The target is an Ig-like domain-containing protein from the beetle group Cucujiformia, possibly a single domain of it: MEESYFDIIDIQAQAEIQGAPELYIRAGSLLRLVCTLKHSTEPPAFVFWFHEQRMINYDQGISVVESRSSSILHLQDADKSHNGNYTCSPSNAVPASINVHVLNATADLKSISS

The starting binder is a nanobody, numbered sequentially rather than by an antibody scheme: QVQLVESGGGLVQPGGRLRLSCAASGFTSILFTIQWYRQSPGTERELVAAIHWLVGGTDYGDSVKGRFTISRDNAKTTVYLEMNSLKPEDTATYYCSAVEVNRRYWGRGTQVTVSS

Here is the predicted structure of the unmutated complex.
Amino acid sequence: MEESYFDIIDIQAQAEIQGAPELYIRAGSLLRLVCTLKHSTEPPAFVFWFHEQRMINYDQGISVVESRSSSILHLQDADKSHNGNYTCSPSNAVPASINVHVLNATADLKSISS
Amino acid sequence: QVQLVESGGGLVQPGGRLRLSCAASGFTSILFTIQWYRQSPGTERELVAAIHWLVGGTDYGDSVKGRFTISRDNAKTTVYLEMNSLKPEDTATYYCSAVEVNRRYWGRGTQVTVSS
């Protein structure tokens, strides 16, 4: 009755990023973010990845591998400049985000355990 | 509050054209996508077109590709859907939608009827 003209079954398509809301990785390692489309019936025409508010899909050192229901961002040799919020924005679904924390090998790992 | 207001619907003959507008306001972020969906009675709502507000990338449903064009006017925060070569099967209520991280908004819709 309420919402009778708003059938939201197909509009519930939602991106999810594995490991959200926080991901911790060591400096020098691979940053790998997996964005999965849930409740989508069609693959999107685009999945844009943002670091903060800047699109990074075509940045040097970044590779994006797409399938029917996922987009996977790879960034080799991560460092502290790669800290921050990453957003996965498919054309046909609600976007999702994750906060990434790149840690120095010894100093930052000790700080986490405290 | 995010608000989406559609306009430009109406009655048109097969082969005709229409331009829909979606005026958007109230966003606190620039990372949003504006989408057009449509729904006919007894059917599921389907994606017609999408445009990423910041990047300008676009998406189209297979049934409208090549006939419909989505565009934006940053000065007015408005998205347009140009509909050409309209067919009776394009008859539907057209909804503007906006998405940002973990949030979706809908307009009230505007009716498009293609009939001879």

The site includes the target's aromatic Phe46, Phe48 and Phe50, the nearby Gln53 and Met55, and a stretch from Thr87 to Ser97. The binder's CDR2 covers the phenylalanines, CDR1 reaches Gln53 and Ser91, and CDR3 lies along Val94 to Ser97. All structures and outcomes here are model predictions, not laboratory measurements.

What happens with E100I+N102W, in CDR3? The binder's Glu100 grazes the target's Val94 and Pro95, while Asn102 forms a backbone-to-backbone hydrogen bond with Pro95.

The variant is predicted to be strongly deleterious, with no reliable binding pose. A backbone bond needs no particular side chain, but two bulky hydrophobic replacements may disturb the loop shape that supports it.

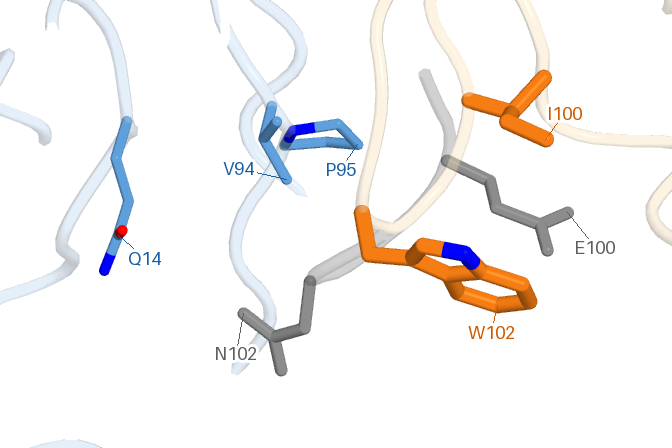
N102W and E100I near the target's Gln14, Val94 and Pro95, with old side chains gray, new ones orange and target residues blue. The close-ups each come from a single predicted structure, whose polar contacts are dashed; a bond that most other predictions lack is treated as absent in the text.

How does V55T+V99G fare? The binder's Val55 rests against the target's Phe48, Phe50 and Met55, and Val99 against Val94 and Pro95.

These swaps are predicted to be severely deleterious, leaving the nanobody's placement uncertain. Threonine puts a hydroxyl into a greasy patch and glycine removes a side chain entirely, so either could weaken hydrophobic packing.

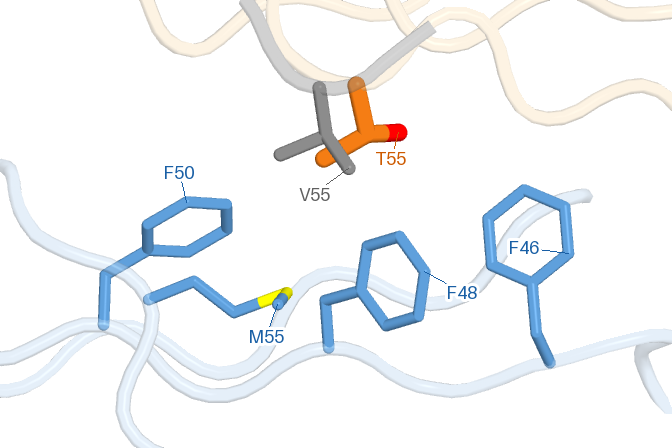
V55T beside the target's Phe46, Phe48, Phe50 and Met55.

What about H52P+D59N, in CDR2? The binder's His52 lies against the target's Phe46, Phe48 and Phe50. Asp59 packs against Ala45 and Ser91, hydrogen-bonding to Ser91 and the Ala45 backbone.

The pair is predicted to be highly deleterious, and no dependable pose emerges. Proline removes an aromatic ring and constrains the backbone, which may matter more than the modest change to asparagine.

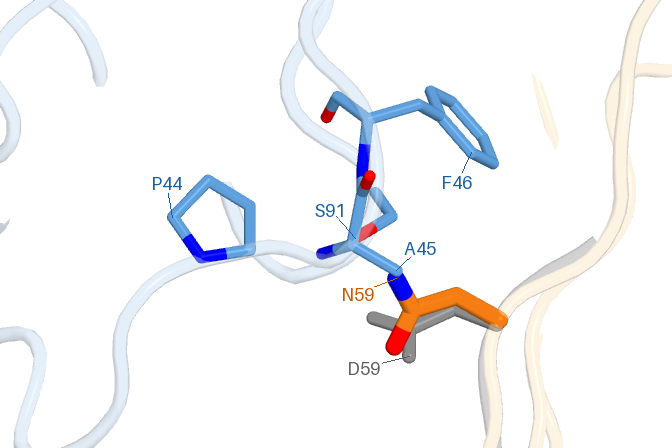
D59N overlaid on the earlier pose, with the target's Ala45, Phe46 and Ser91.

What does A50V+D59L do? The binder's Ala50 just brushes the target's Ser91, and Asp59 bonds to Ser91 and Ala45.

It is predicted to be strongly deleterious, and the complex cannot be modelled with confidence. Both replacements are branched and nonpolar, and may crowd the polar spot around Ser91.

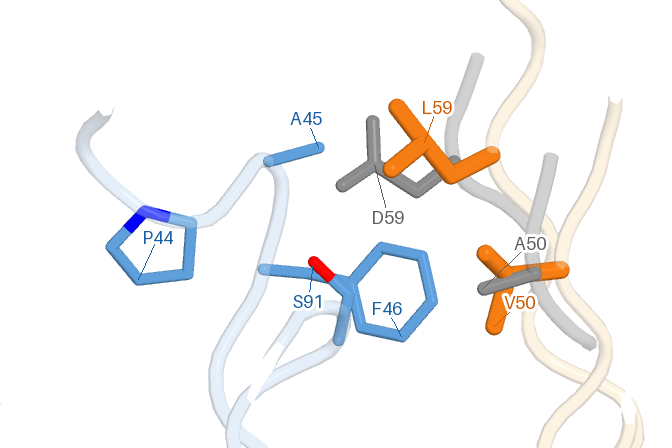
D59L and A50V near the target's Ala45, Phe46 and Ser91.

What comes of the aromatic swaps I30F+G57Y? The binder's Ile30 leans on the target's Gln53, and Gly57 skims Phe46 and Phe48.

Together they are predicted to be severely deleterious, yielding no trustworthy pose. Rings can suit an aromatic surface, but glycine may leave no room for one, or may allow a turn that other residues strain.

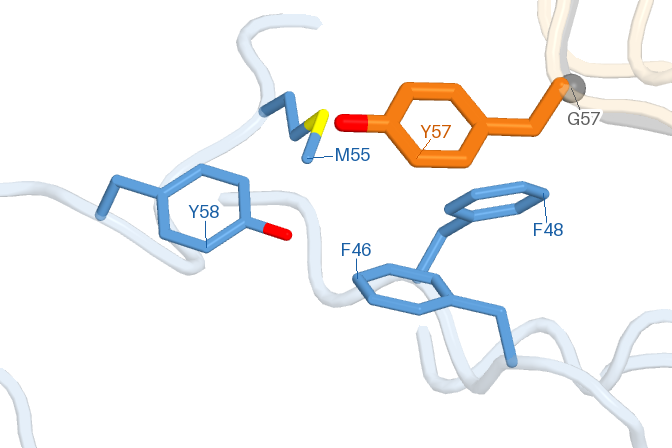
G57Y with the target's Phe46, Phe48, Met55 and Tyr58.

How does the binder respond to D59P+R104K? Its Asp59 bonds to the target's Ala45 and Ser91, while Arg104 in CDR3 lies against Val94.

The effect is predicted to be highly deleterious, with no clear docking position. Lysine keeps the positive charge, so proline's restriction of the CDR2 backbone seems likelier to be responsible, although the swaps are not separated.

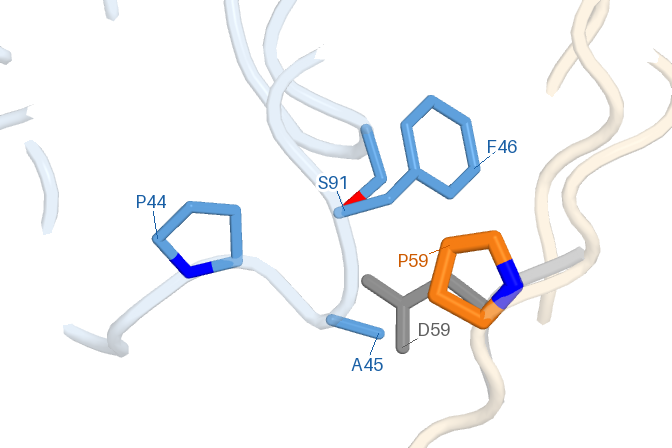
D59P overlaid on the earlier pose, near the target's Ala45, Phe46 and Ser91.

Where does S29N+G57V lead? The binder's Ser29 only grazes the target's Gln53, and Gly57 passes close to Phe46 and Phe48.

This variant is predicted to be strongly deleterious and lacks a reliable pose. It is another setback involving Gly57, hinting that the position needs glycine's small size or flexibility.

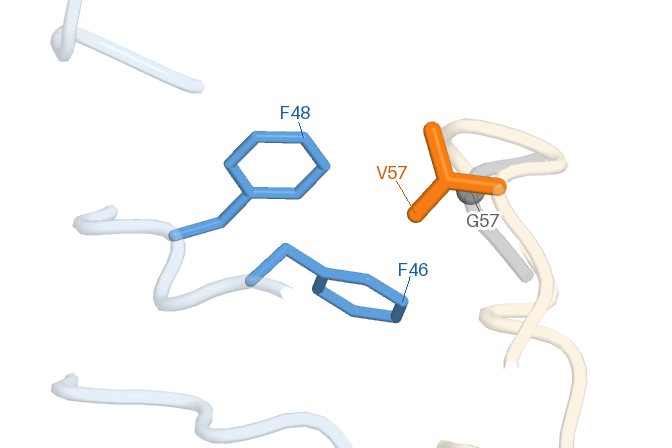
G57V next to the target's Phe46 and Phe48.

What changes with L31I+T58P? The binder's Leu31 packs against the target's Phe50 and Gln53, and Thr58 lightly touches Ala45 and Phe46.

The combination is predicted to be deleterious, though a pose survives. Ile31 keeps the same partners, Pro58 brushes only Phe46, and the binder's Asp59 gains packing on Phe46. These contacts do not explain the decline.

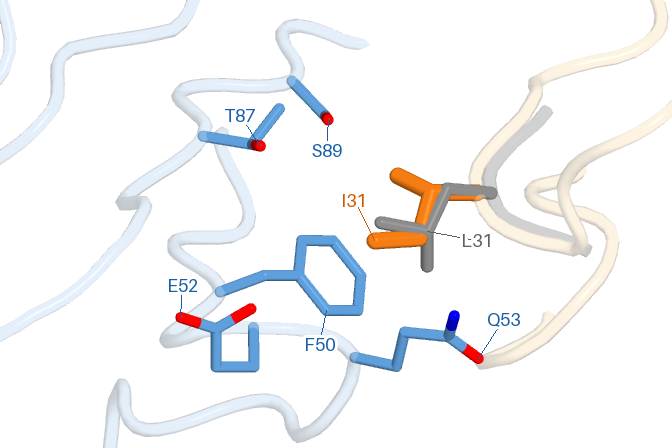
L31I among the target's Phe50, Glu52, Gln53, Thr87 and Ser89.

How about A50H+R104V? The binder's Ala50 sits just within reach of the target's Ser91, and Arg104 rests on Val94.

These swaps are predicted to be severely deleterious, and the nanobody finds no convincing position. Histidine may be too large for the alanine's space, while valine lacks arginine's reach and charge.

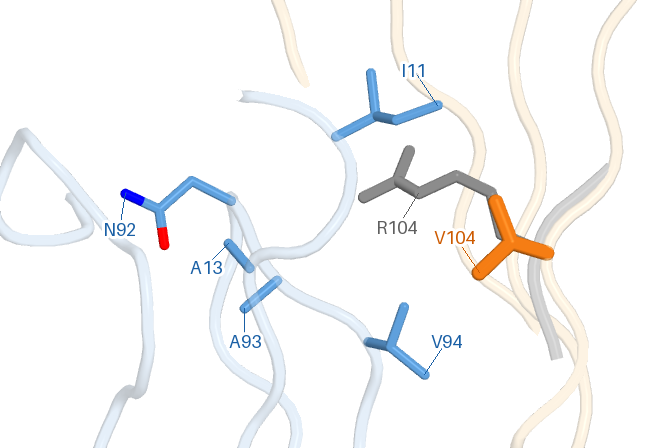
R104V overlaid on the earlier pose, with the target's Asn92, Ala93 and Val94.

What is the effect of L54I+V101Y? The binder's Leu54 meets the target's Phe50, and Val101 fits against Pro95, Ala96 and Ser97.

It is predicted to be highly deleterious, with the pose left unresolved. Tyrosine may overfill a shallow contact, and isoleucine's branch near the backbone could alter the fit against Phe50.

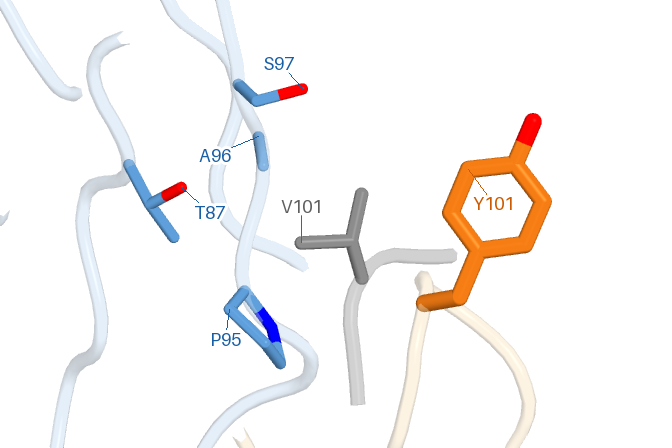
V101Y overlaid on the earlier pose, near the target's Thr87, Pro95, Ala96 and Ser97.

How does T33Q+H52L turn out? The binder's Thr33 brushes the target's Ser91, while His52 faces the phenylalanine cluster.

The variant is predicted to be strongly deleterious, again without a credible pose. Leucine is hydrophobic but has neither a flat ring nor a hydrogen-bonding group, which position 52 may need. Glutamine could also contribute.

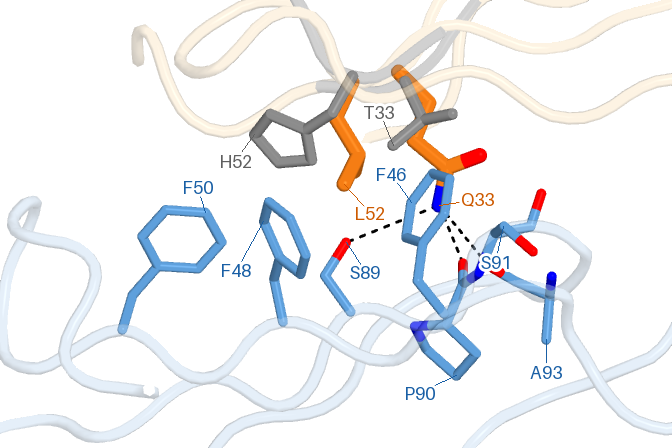
H52L and T33Q with the target's Phe46, Phe48, Phe50, Ser89 and Ser91.

What follows from A50P+L54F? The binder's Ala50 makes slight contact with the target's Ser91, and Leu54 packs against Phe50.

Predicted to be severely deleterious, the pair gives no dependable complex. Proline could disrupt the strand leading into CDR2 by removing a backbone donor, and phenylalanine may not fit the leucine's space.

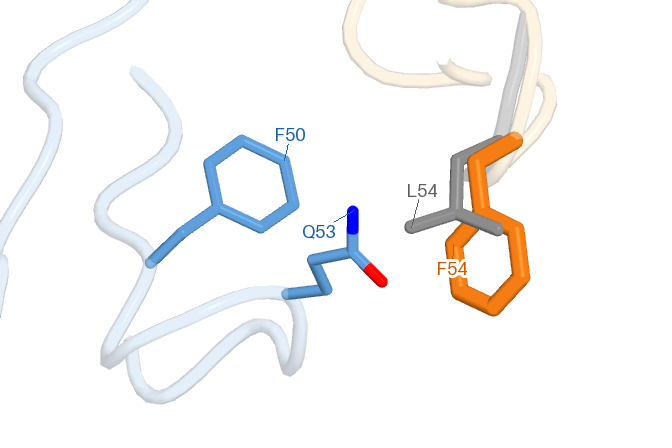
L54F overlaid on the earlier pose, beside the target's Phe50 and Gln53.

What about the neighboring swaps G57D+T58Y? The binder's Gly57 skims the target's Phe46 and Phe48, and Thr58 skims Ala45 and Phe46.

They are predicted to be highly deleterious, and placement is uncertain, so the starting sequence remains the best design so far. Aspartate brings charge toward nonpolar rings, but aromatic and aliphatic replacements also fare badly, suggesting a problem of space or backbone shape.

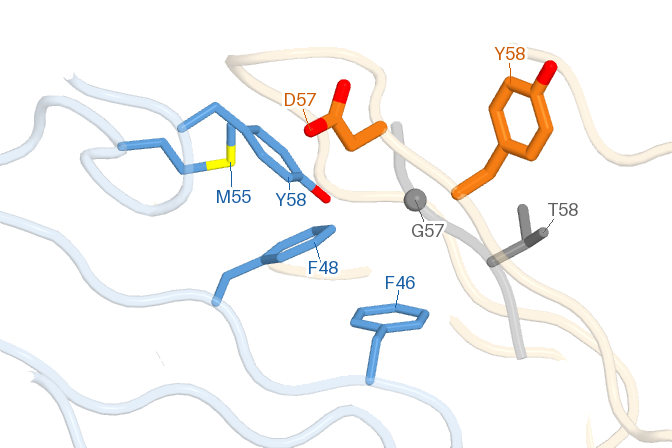
G57D and T58Y near the target's Phe46, Phe48, Met55 and Tyr58.

What does H52W+V99A do? The binder's His52 contacts the target's Phe46, Phe48 and Phe50, and Val99 contacts Val94 and Pro95.

This variant is predicted to be beneficial and becomes the best design so far. Trp52 packs against Phe48, Pro90 and Ser91 and hydrogen-bonds to Ser89, including its backbone. Ala99 keeps the Val94 contact. Elsewhere, the binder's Asn102 gains a hydrogen bond to Gln14, while Asp59 loses its bond to Ala45. Tryptophan plausibly bridges the aromatic and polar parts of the site, though the credit cannot be divided between the swaps.

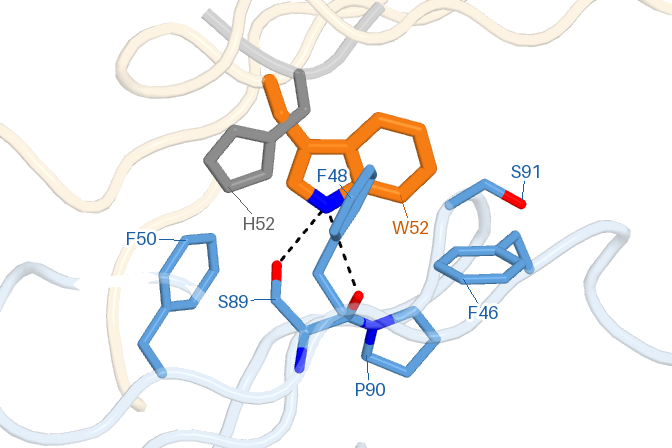
H52W with the target's Phe46, Phe48, Phe50, Ser89, Pro90 and Ser91.

On that new background, how does L31I+D59K fare? The binder's Leu31 touches the target's Phe50 and Gln53, and Asp59 packs against and bonds to Ser91.

It is predicted to be strongly deleterious. The pose shifts, Ile31 loses steady contact, and Lys59 merely grazes Ala45. The binder's Phe32 gains Phe50, Thr87 and Pro95, but Trp52 loses Pro90 and its bond to the Ser89 backbone. Since Ile31 kept its contacts earlier, the long, positive lysine may cause the displacement.

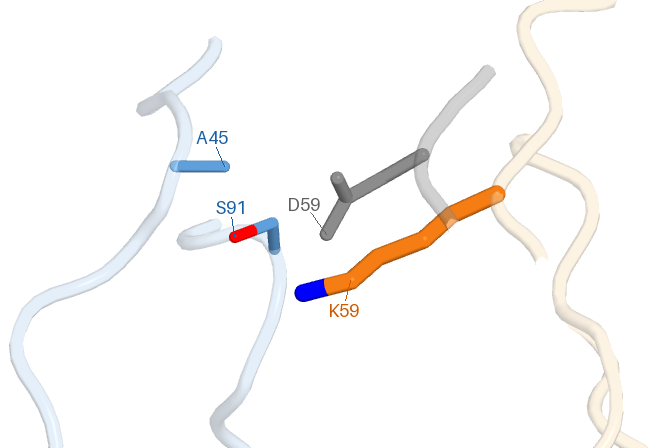
D59K near the target's Ala45 and Ser91.

What happens with I30D+V101G? The binder's Ile30 rests on the target's Gln53, and Val101 on Ala96 and Ser97.

The swaps are predicted to be severely deleterious. Asp30 makes no lasting contact, and Gly101 only brushes Val94 and Pro95. The binder's Leu31 also loses Gln53, and Asn102 loses its bonds to Gln14 and Pro95. Removing these hydrophobic side chains probably loosens both CDR1 and CDR3.

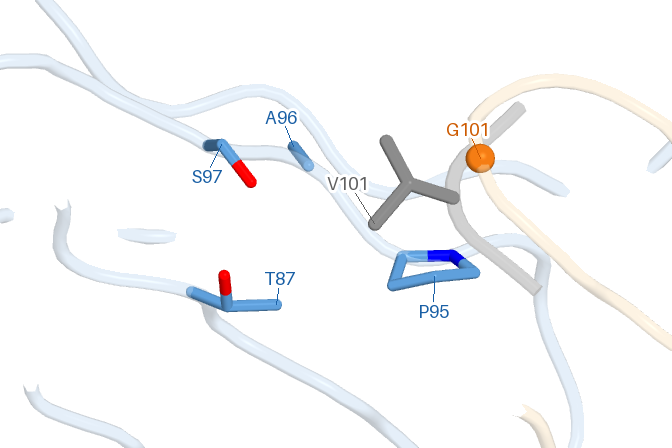
V101G with the target's Thr87, Pro95, Ala96 and Ser97.

Where does S29N+D59S lead? The binder's Ser29 grazes the target's Gln53, while Asp59 packs against and hydrogen-bonds to Ser91.

The pair is predicted to be beneficial, and both swaps join the best design so far. Asn29 still only grazes Gln53, and Ser59 lightly touches Ala45 and Ser91. The binder's Trp52 loses Pro90, and Val55 loses Phe50. The contacts offer no explanation, though a small, neutral residue may be easier to accommodate at 59. Tolerance of Asn29 here also points toward G57V as the earlier problem.

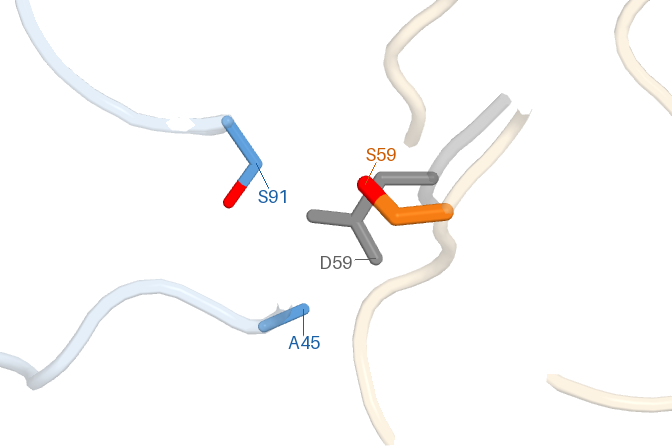
D59S beside the target's Ala45 and Ser91.

What is the effect of S59T+R104H? The binder's Ser59 brushes the target's Ala45 and Ser91, and Arg104 lies on Val94.

This change is predicted to be highly deleterious. Thr59 keeps the light contacts, His104 keeps Val94 and adds packing and a hydrogen bond with Gln12, and the binder's Val55 regains Phe50. However, its Thr33 loses a bond to Ser89, and Trp52 loses Phe46. Gains at the edge may not offset disturbance at the center.

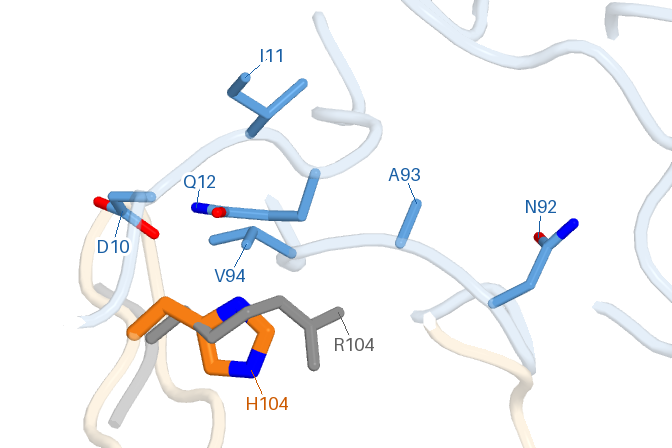
R104H near the target's Ile11, Gln12, Asn92 and Val94.

How does F32Y+T33L, in CDR1, turn out? The binder's Phe32 has no steady target contact, and Thr33 hydrogen-bonds to the target's Ser89.

The variant is predicted to be beneficial and is carried forward. Tyr32 packs against Phe50, Thr87 and Pro95 and hydrogen-bonds to Thr87, while Leu33 packs against Ser91. The binder's Val55 regains Phe50, although Leu31 loses Phe50 and Gln53, and Trp52 loses Phe50. Tyrosine's hydroxyl may anchor its ring on this partly polar surface, but neither swap is tested alone.

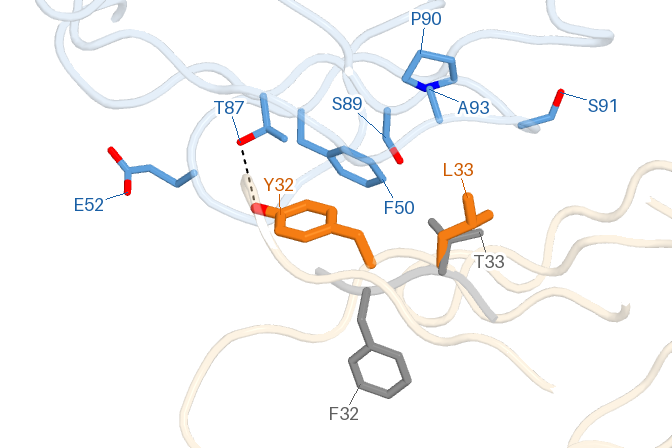
F32Y and T33L with the target's Phe50, Thr87, Ser89 and Ser91.

The best design overall carries S29N+F32Y+T33L+H52W+D59S+V99A and is predicted, with a confident interface, to be far better than the start: QVQLVESGGGLVQPGGRLRLSCAASGFTNILYLIQWYRQSPGTERELVAAIWWLVGGTSYGDSVKGRFTISRDNAKTTVYLEMNSLKPEDTATYYCSAAEVNRRYWGRGTQVTVSS

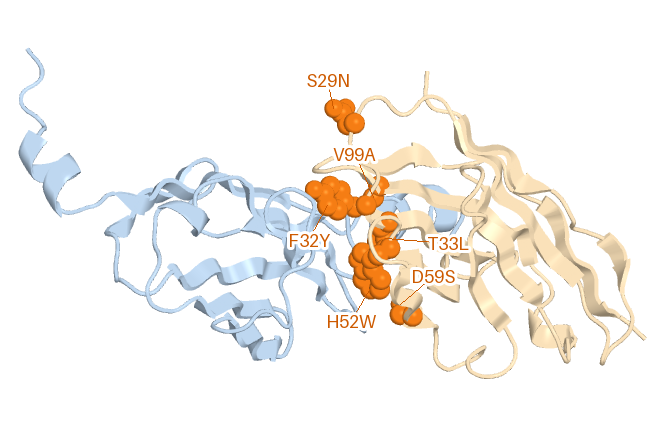
The final complex, with the target pale blue, the binder pale orange and side chains that differ from the start as orange spheres.

What does this target want from a binder?

The predictions favor aromatic side chains that can also hydrogen-bond: the binder's Trp52 spans the target's Phe46, Phe48, Ser89 and Ser91, and Tyr32 spans Phe50, Thr87 and Pro95. Around them they favor aliphatic packing, with Leu54 and Val55 on the phenylalanine patch, Ile30 on Gln53, Leu33 on Ser91 and Val101 on Ala96 and Ser97. The binder's Gln35 bonds to the Ser91 backbone, its Asn102 bonds to Gln14 and the Pro95 backbone, and its Arg104 covers Val94.

The predictions also favor keeping Ala50 and Gly57 small, with serine at 59. They disfavor prolines in and around CDR2, lysine at 59, aspartate at 30, and either glycine or a large ring at 101. Because every variant pairs two swaps, these preferences for individual positions remain inferences.